Substitutions in a minibinder against an Enterococcus FAD/NAD(P)-binding protein

The surface the binder covers consists mainly of two exposed strands, with neighbouring loops and helices that mix charged and hydrophobic side chains. It belongs to an FAD/NAD(P)-binding domain-containing protein from Enterococcus, and the binder is a 94-residue minibinder. All structures and binding outcomes here come from computation, not measurement.

Target sequence: MLLTRCKNYHLYQLSQTEQEIQKAKTREFGDRILVMGSCFLDCQVAVELAEQGKEVIIIERLDELLHDCLHSPMRAELMKRLEALVVLFYLETIIIKVEKDQVYLMNQENIKTSLTVDTIIVPKNYEFC

Starting binder: MSIEELKKLKPRTIAEIETSKYTITLDLYKDPDGRKYILAIVKSEEGEKEYKIELPPGKIDYIRVPLEVARKFGLPARLERTRSGRVANVIFER

Structure prediction before any mutation:
């Protein structure tokens, strides 16, 4: 699948107690996946996971999705697919901490949400602040 | 299936939203027949209220569920939209 062939992402499996690297190399991501970011590649990964029946959640710092391809003709098609697959988006939202299988979020209005997820997908180029 | 019967099963808490006035917890239950339910629990200074939502087969509609909770309990909520106007989420307010 795309994730096993993509070298641009880190995978954090949160719902499984893991000490072994061998288990982290499997494709068992669980059922609830959080994708950090909404650039074109992030959204393609989200679509592929959602097509497998996963519940996919995208976290985006900015107030718009697919901000790296605003003028691409492929953007409209990808947005349509994300909508049809019922992918959930948290806009203007950041991850403030991760503890075990819980991800703590805060949006621009300081509303706090904690989500229980099985895996977080983070781009390797991600700049931590 | 009644709320009392659901509570005999083991849920997975899939989300907890904290505002200045209340906390919403969404617990996912699966019964032995494979049917899915969300039990929404709203805690405030006035006490605790519960609302059961039976889910259709397939994926959970994470826009519909929180809207039903907001409507049931009269909680302030709005749709979050992208700049292009597409619905992204449901945001609970203070």
């Amino acid at each position: 699948m795309l994730l096993t062939r993509c070298k641009n992402y880190h995978l954090y499996q949160l719902s499984q107690t893991e000490q072994e690297i061998q288990k982290a190399k499997t494709r068992e991501f669980g059922d609830r996946i959080l994708v950090m970011g909404s650039c074109f590649l992030d959204c393609q990964v989200a679509v592929e996971l959602a097509e497998q029946g996963k519940e996919v959640i995208i976290i985006e710092r900015l107030d718009e999705l697919l901000h790296d391809c605003l003028h691409s003709p492929m953007r409209a098609e990808l947005m349509k697919r994300l909508e049809a697959l019922v992918v959930l988006f948290y806009l203007e939202t950041i991850i403030i901490k991760v503890e075990k299988d819980q991800v703590y979020l805060m949006n621009q209005e300081n509303i706090k949400t904690s989500l229980t997820v099985d895996t977080i997908i983070v781009p390797k180029n991600y700049e931590f602040c | 299936m009644s709320i009392e019967e659901l509570k005999k099963l083991k849920p997975r808490t899939i989300a907890e939203i904290e505002t200045s006035k209340y906390t919403i917890t969404l617990d996912l239950y699966k019964d032995p027949d494979g049917r899915k339910y969300i039990l929404a629990i709203v805690k405030s200074e006035e006490g605790e209220k519960e609302y059961k939502i039976e889910l259709p087969p397939g994926k959970i509609d994470y826009i519909r569920v929180p809207l039903e909770v907001a409507r049931k309990f009269g909680l302030p909520a709005r749709l979050e939209r992208t700049r292009s106007g597409r619905v992204a989420n449901v945001i609970f307010e203070r």

The binder's first strand pairs with target K112 to T116, and its sixth with target F89. The starting binder is the initial working design, against which variants are compared until one replaces it.

Variant 1. E16R reverses a charge in the binder's first strand, where E16 makes a backbone hydrogen bond with target S114. The predicted effect is strongly negative, with no reliable placement on the target. Arginine could make the same backbone bond, so the contacts leave the loss unexplained.

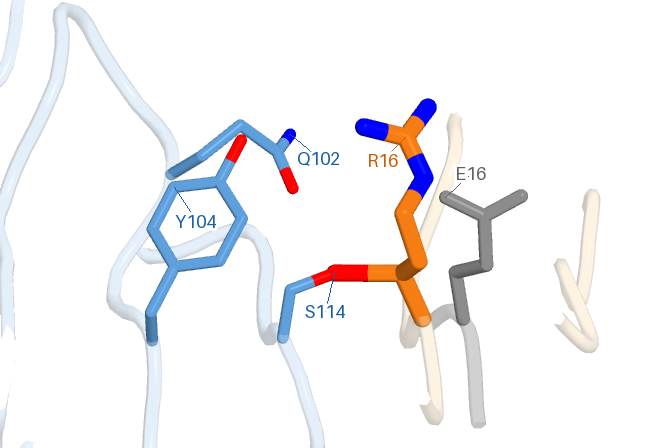
E16R near target Q102, Y104 and S114, with the old side chain gray, the new one orange and target residues blue. Each close-up shows one of several predicted models, with close polar atoms joined by dashes; some don't hold up in repeat predictions, and the text doesn't count them.

Variant 2. R83H changes a binder loop residue that forms a salt bridge with target D63 and a backbone bond to target E64. This variant is much less likely to bind, by the model, and its position is uncertain. Histidine, shorter and mostly neutral, probably cannot sustain the salt bridge.

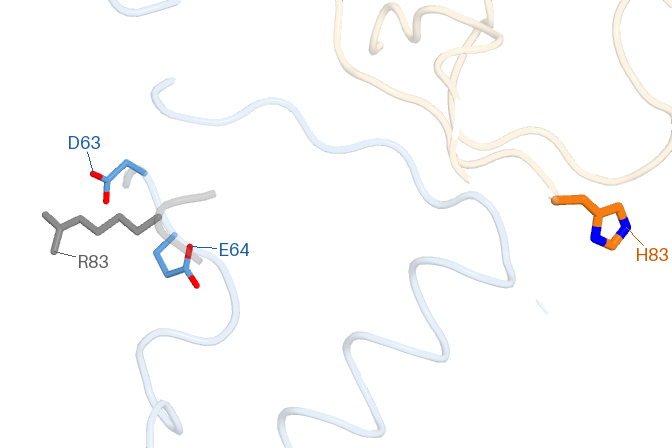
R83H beside target D63 and E64.

Variant 3. I91F enlarges a sixth-strand residue that only grazes target N107 and E109. The result is a poorer predicted binder. The ring rests against target E109 and I111, but binder E80 loses its hydrogen bond to the backbone of target L91. The added bulk may shift the neighbouring interface.

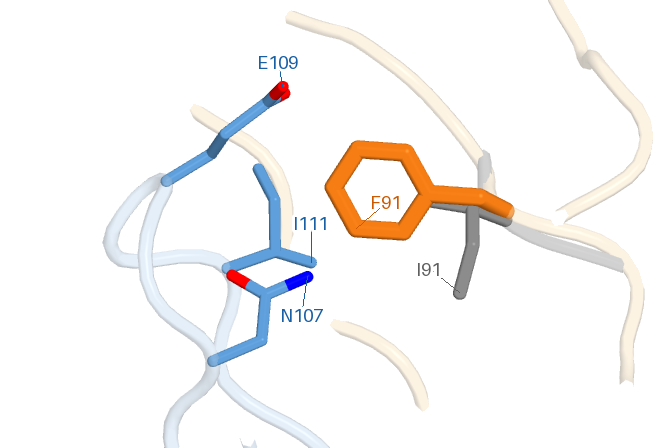
I91F with target N107, E109 and I111.

Variant 4. E16F and A88Y put aromatic rings in the first and sixth strands. Binder E16 pairs with target S114, while A88 pairs with target F89 and sits against it and target L91. Predicted binding falls sharply, and no clear complex emerges. Tyrosine may crowd alanine's space, though either substitution could be responsible.

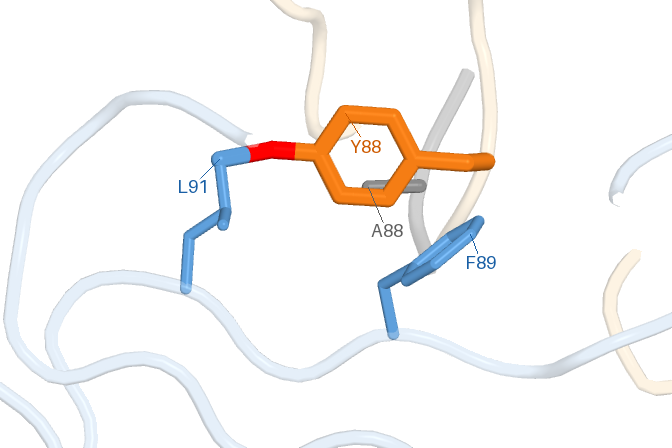
A88Y beside target F89 and L91.

Variant 5. K59H alters a binder loop residue that touches target G53 and hydrogen-bonds to the backbone of target A50, K54 and L85. By the model, this variant is more likely to bind, and it becomes the working design. Histidine keeps the first two bonds, adds one to target E55, and nestles against target A50, G53, L85 and V86. Binder I60 gains a backbone bond to target E55 as Y62 loses its own bond there. A compact ring seems to fill this partly hydrophobic site better than flexible lysine.

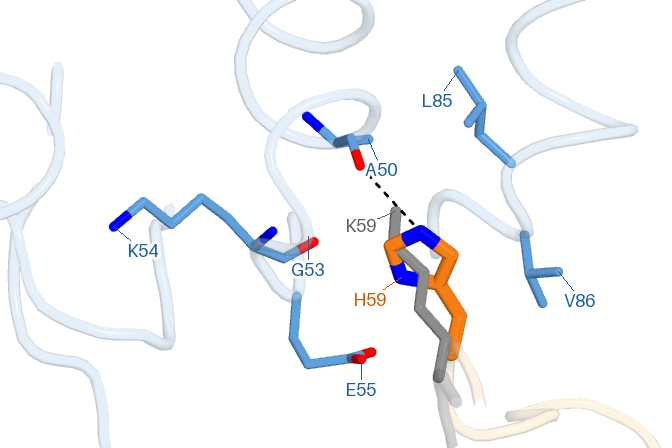
K59H among target A50, G53, K54, E55, L85 and V86.

Variant 6. R78E reverses the fifth-strand charge that pairs with target E109, and I91V trims a sixth-strand residue lightly touching target N107 and E109. Together they make a far poorer predicted binder, without a dependable placement. Turning a salt bridge into repulsion is a plausible cause, but is not tested alone.

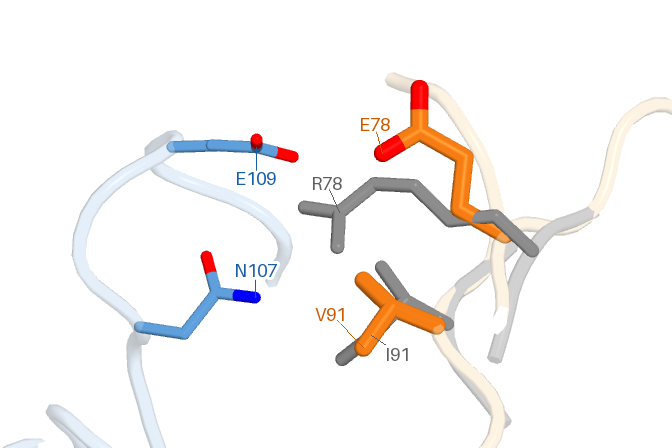
R78E and I91V near target N107 and E109.

Variant 7. A15G, E80D and R83M come together. First-strand A15 brushes target S114 and L115, fifth-strand E80 bonds to the backbone of target L91, and loop residue R83 pairs with target D63. The predicted effect is heavily negative, leaving the complex unresolved. Glycine may loosen the strand, aspartate may fall short, and methionine cannot form a salt bridge.

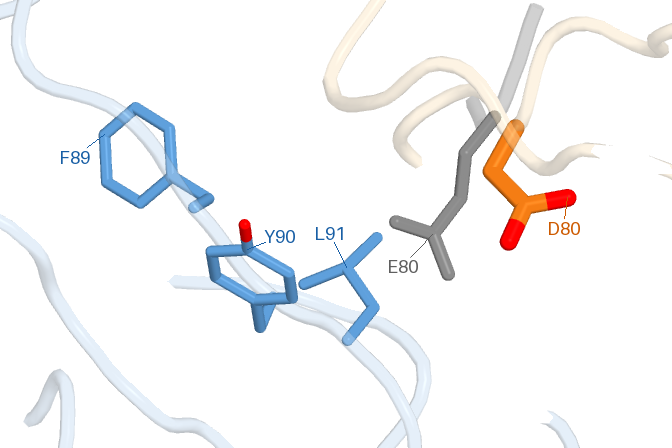
E80D near target F89, Y90 and L91.

Variant 8. R12A, A15E and A88G affect both pairing strands. Binder R12 forms a salt bridge with target D118, A15 skims target S114 and L115, and A88 lies against target F89 and L91. Binding becomes much less likely, by the model, which finds no settled arrangement. The lost charge pair, an acid beside leucine and the missing methyl group could each contribute.

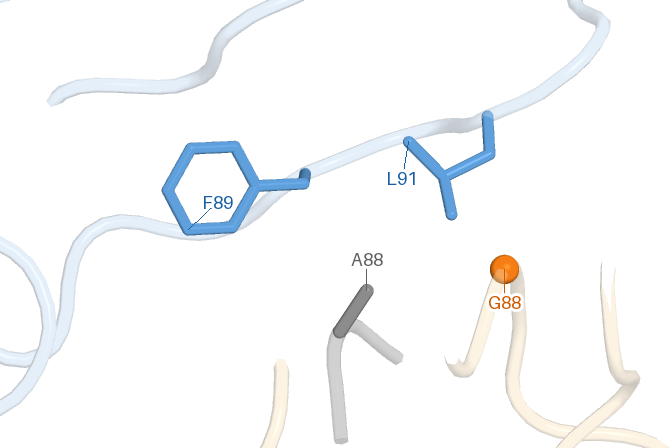
A88G beside target F89 and L91.

Variant 9. N89L replaces a sixth-strand asparagine that touches target L88 and hydrogen-bonds to the backbone of target F89. It gives a much poorer predicted binder that cannot be placed with confidence. Leucine is similar in size but has no amide, suggesting that the hydrogen bond matters despite the hydrophobic surroundings.

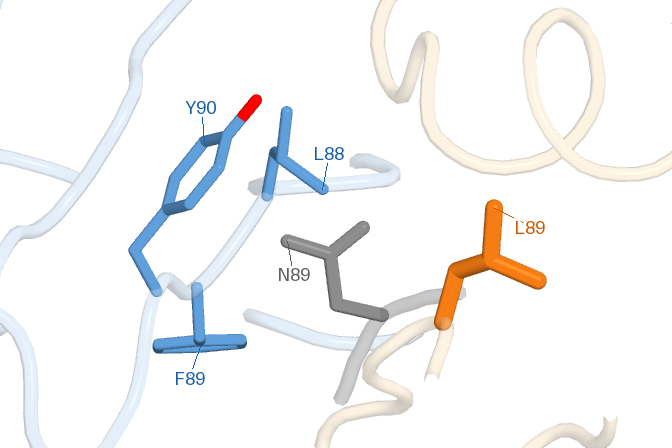
N89L with target L88, F89 and Y90.

Variant 10. Y62T shortens a second-helix residue that bonds to target R32 and rests on target L88. R78V replaces the fifth-strand partner of target E109. The predicted effect is severely negative, with no credible complex. Neither short side chain is likely to reach the old partners, and their shares of the loss are unknown.

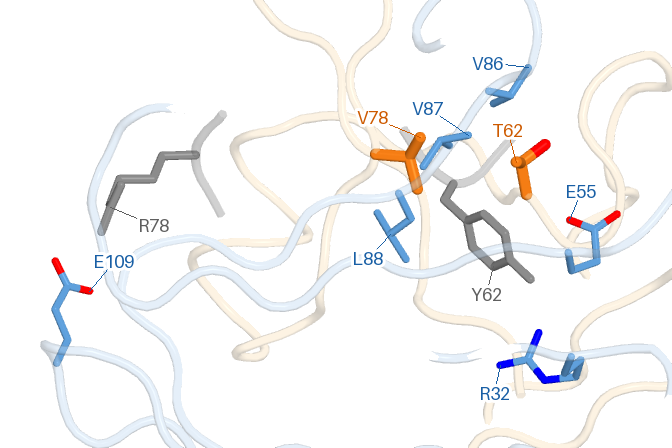
Y62T and R78V with target R32, E55, L88 and E109.

Variant 11. K30R changes a second-strand residue without stable target contact. E80Q neutralizes the fifth-strand residue that touches target L91 and bonds to its backbone. This pair yields a better predicted binder and is carried into the working design. Binder Q80 keeps both contacts, and R30 still has none. Removing a charge that lay near target E92 in the starting complex may help, although K30R could act indirectly.

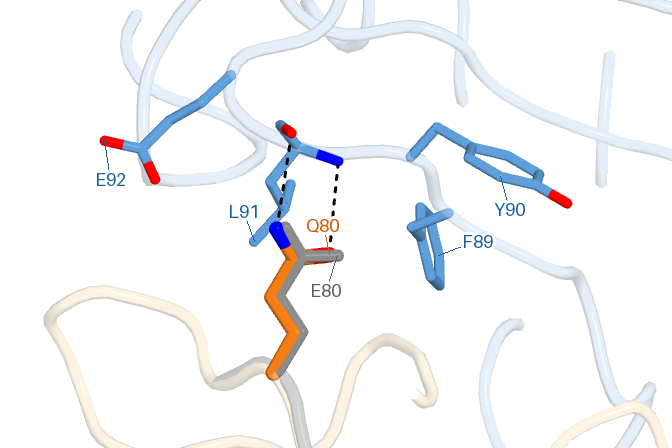
E80Q near target F89, Y90, L91 and E92.

Variant 12. I14V trims a first-strand residue that leans on target R32 and makes backbone bonds with target R32 and T116. E93R reverses a loop charge with no lasting target contact. The predicted effect is neutral, so neither is kept. Valine preserves the contacts, and binder R93 forms a salt bridge with target E109. Binder H59 loses two hydrogen bonds, which might offset that gain.

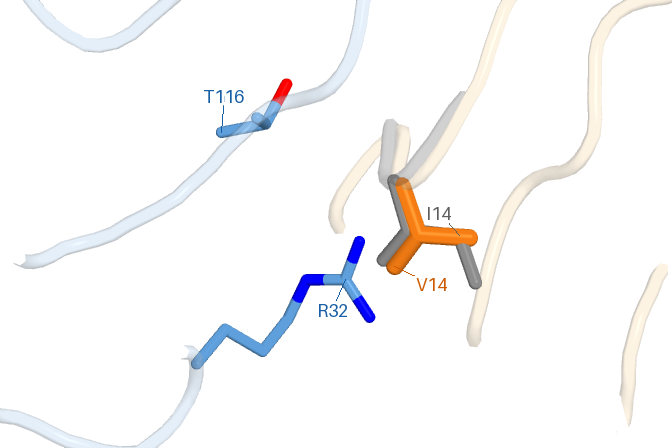
I14V with target R32 and T116.

Variant 13. R86I replaces a binder loop arginine that lies along target M79 and pairs with target E83. The model makes this variant far less likely to bind and gives it no firm position. Short, branched isoleucine offers the helix no countercharge, so the salt bridge is probably important.

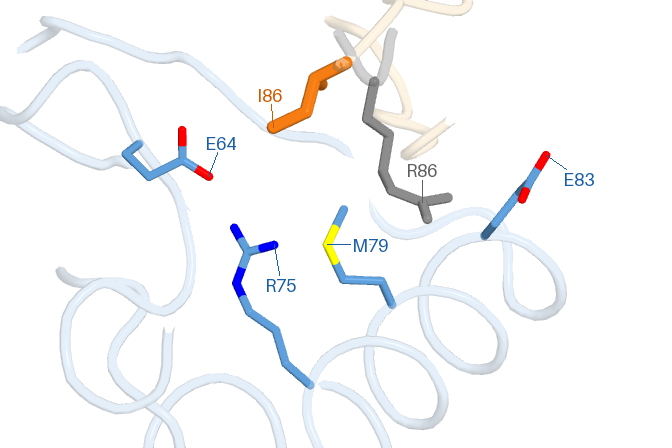
R86I near target E64, R75, M79 and E83.

Variant 14. E93R now appears alone, at the binder loop position that lacks steady contact. Predicted binding is essentially unchanged, and the working design stands. The arginine only brushes target E109, so this charge pair seems too fleeting to count. By comparison, I14V in variant 12 also looks neutral.

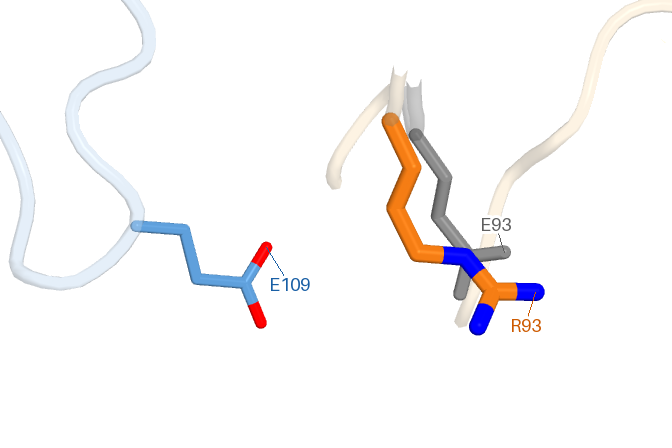
E93R near target E109.

Variant 15. Q80Y and N89D change fifth- and sixth-strand amides that bond to the backbone of target L91 and F89, respectively. The outcome is a far poorer predicted binder with no well-defined complex. Aspartate cannot donate a hydrogen bond as asparagine does, and tyrosine may be too bulky. Either could account for the loss.

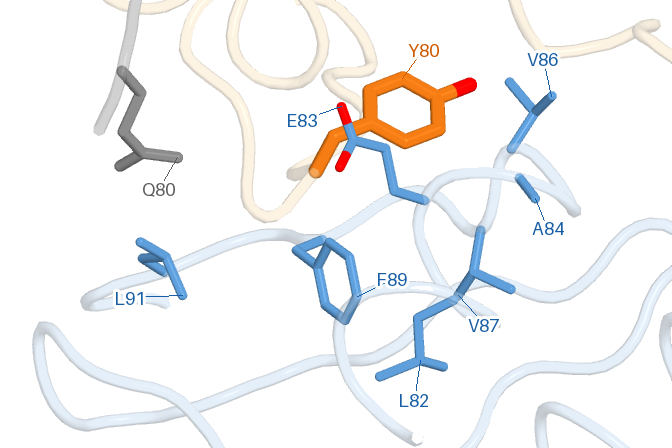
Q80Y with target residues including F89 and L91.

Variant 16. R83L and R86M remove the binder loop charges that pair with target D63 and E83. Their predicted effect is strongly negative, and the placement is unreliable. Both salt bridges become impossible, which fits the losses from single substitutions at each position.

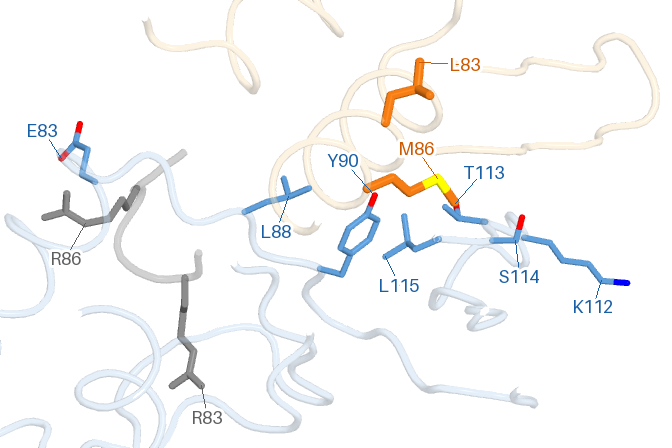
R83L and R86M with target residues including E83, L88 and Y90.

Variant 17. I14V returns at the strand position against target R32 and T116. It is joined by H59L, replacing the loop histidine that bonds to target A50, K54 and E55. The variant is about as likely to bind, by the model, and is not adopted. Valine keeps its contacts, while leucine gives up the hydrogen bonds but still touches target G53, L85 and V86. Binder D61 gains contact with target V86. Filling this site may matter more than bonding within it.

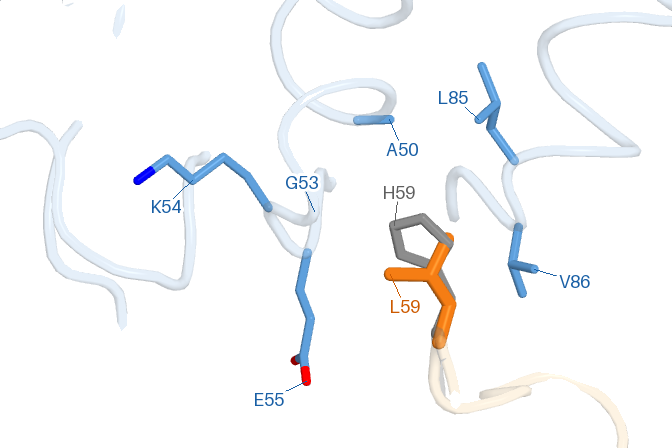
H59L among target A50, G53, K54, E55, L85 and V86.

Variant 18. A15M, P66G and T82F are combined. First-strand A15 scarcely meets target S114 and L115, second-helix P66 has no stable target contact, and loop residue T82 touches target E64, L65 and L91. The predicted effect is positive, and all three enter the working design. Binder M15 settles on target L115, F82 extends the old contacts to target F89, and G66 stays off the interface. Greater hydrophobic burial is a likely reason, though no substitution is isolated.

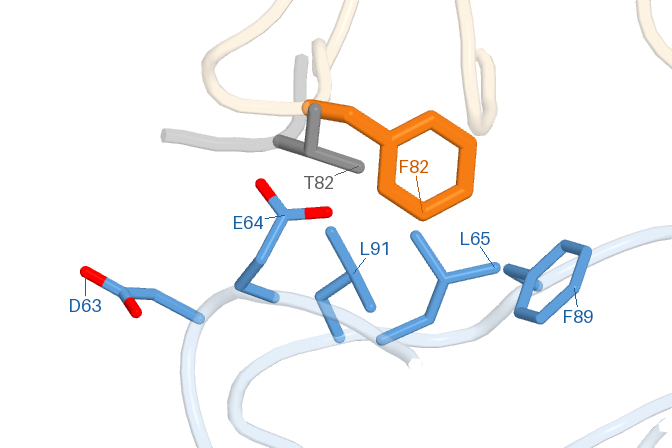
T82F with target D63, E64, L65, F89 and L91.

Variant 18 is the best design overall, carrying A15M, K30R, K59H, P66G, E80Q and T82F. It is a far better predicted binder than the start, with a confidently modelled interface.

Final binder: MSIEELKKLKPRTIMEIETSKYTITLDLYRDPDGRKYILAIVKSEEGEKEYKIELPPGHIDYIRVGLEVARKFGLPARLQRFRSGRVANVIFER

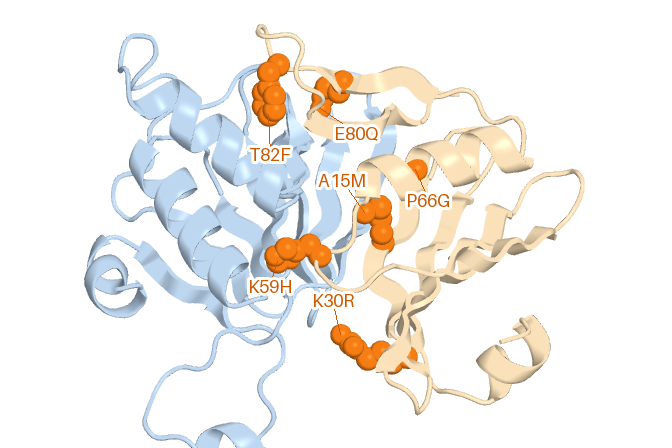
The final complex, with the target pale blue, the binder pale orange and side chains that differ from the start as orange spheres.

The predictions favor a binder that pairs with both target strands and meets the surrounding acids with arginine. Binder R83, facing target D63, and R86, facing target E83, have the clearest support. Binder R78 and R12, facing target E109 and D118, are replaced only in combinations, all with large predicted losses. An extra arginine at binder position 93 adds nothing evident.

Along target F89 and L91, the model prefers asparagine at binder position 89 and, less certainly, alanine at 88 and glutamine at 80. It favors histidine or leucine at 59 against target L85 and V86. Methionine at 15 and phenylalanine at 82 have support as part of a group, and tyrosine at 62 appears worth keeping for target R32 and L88. The predictions argue against removing the interface arginines, replacing binder N89 with leucine, or placing arginine at 16 or phenylalanine at 91.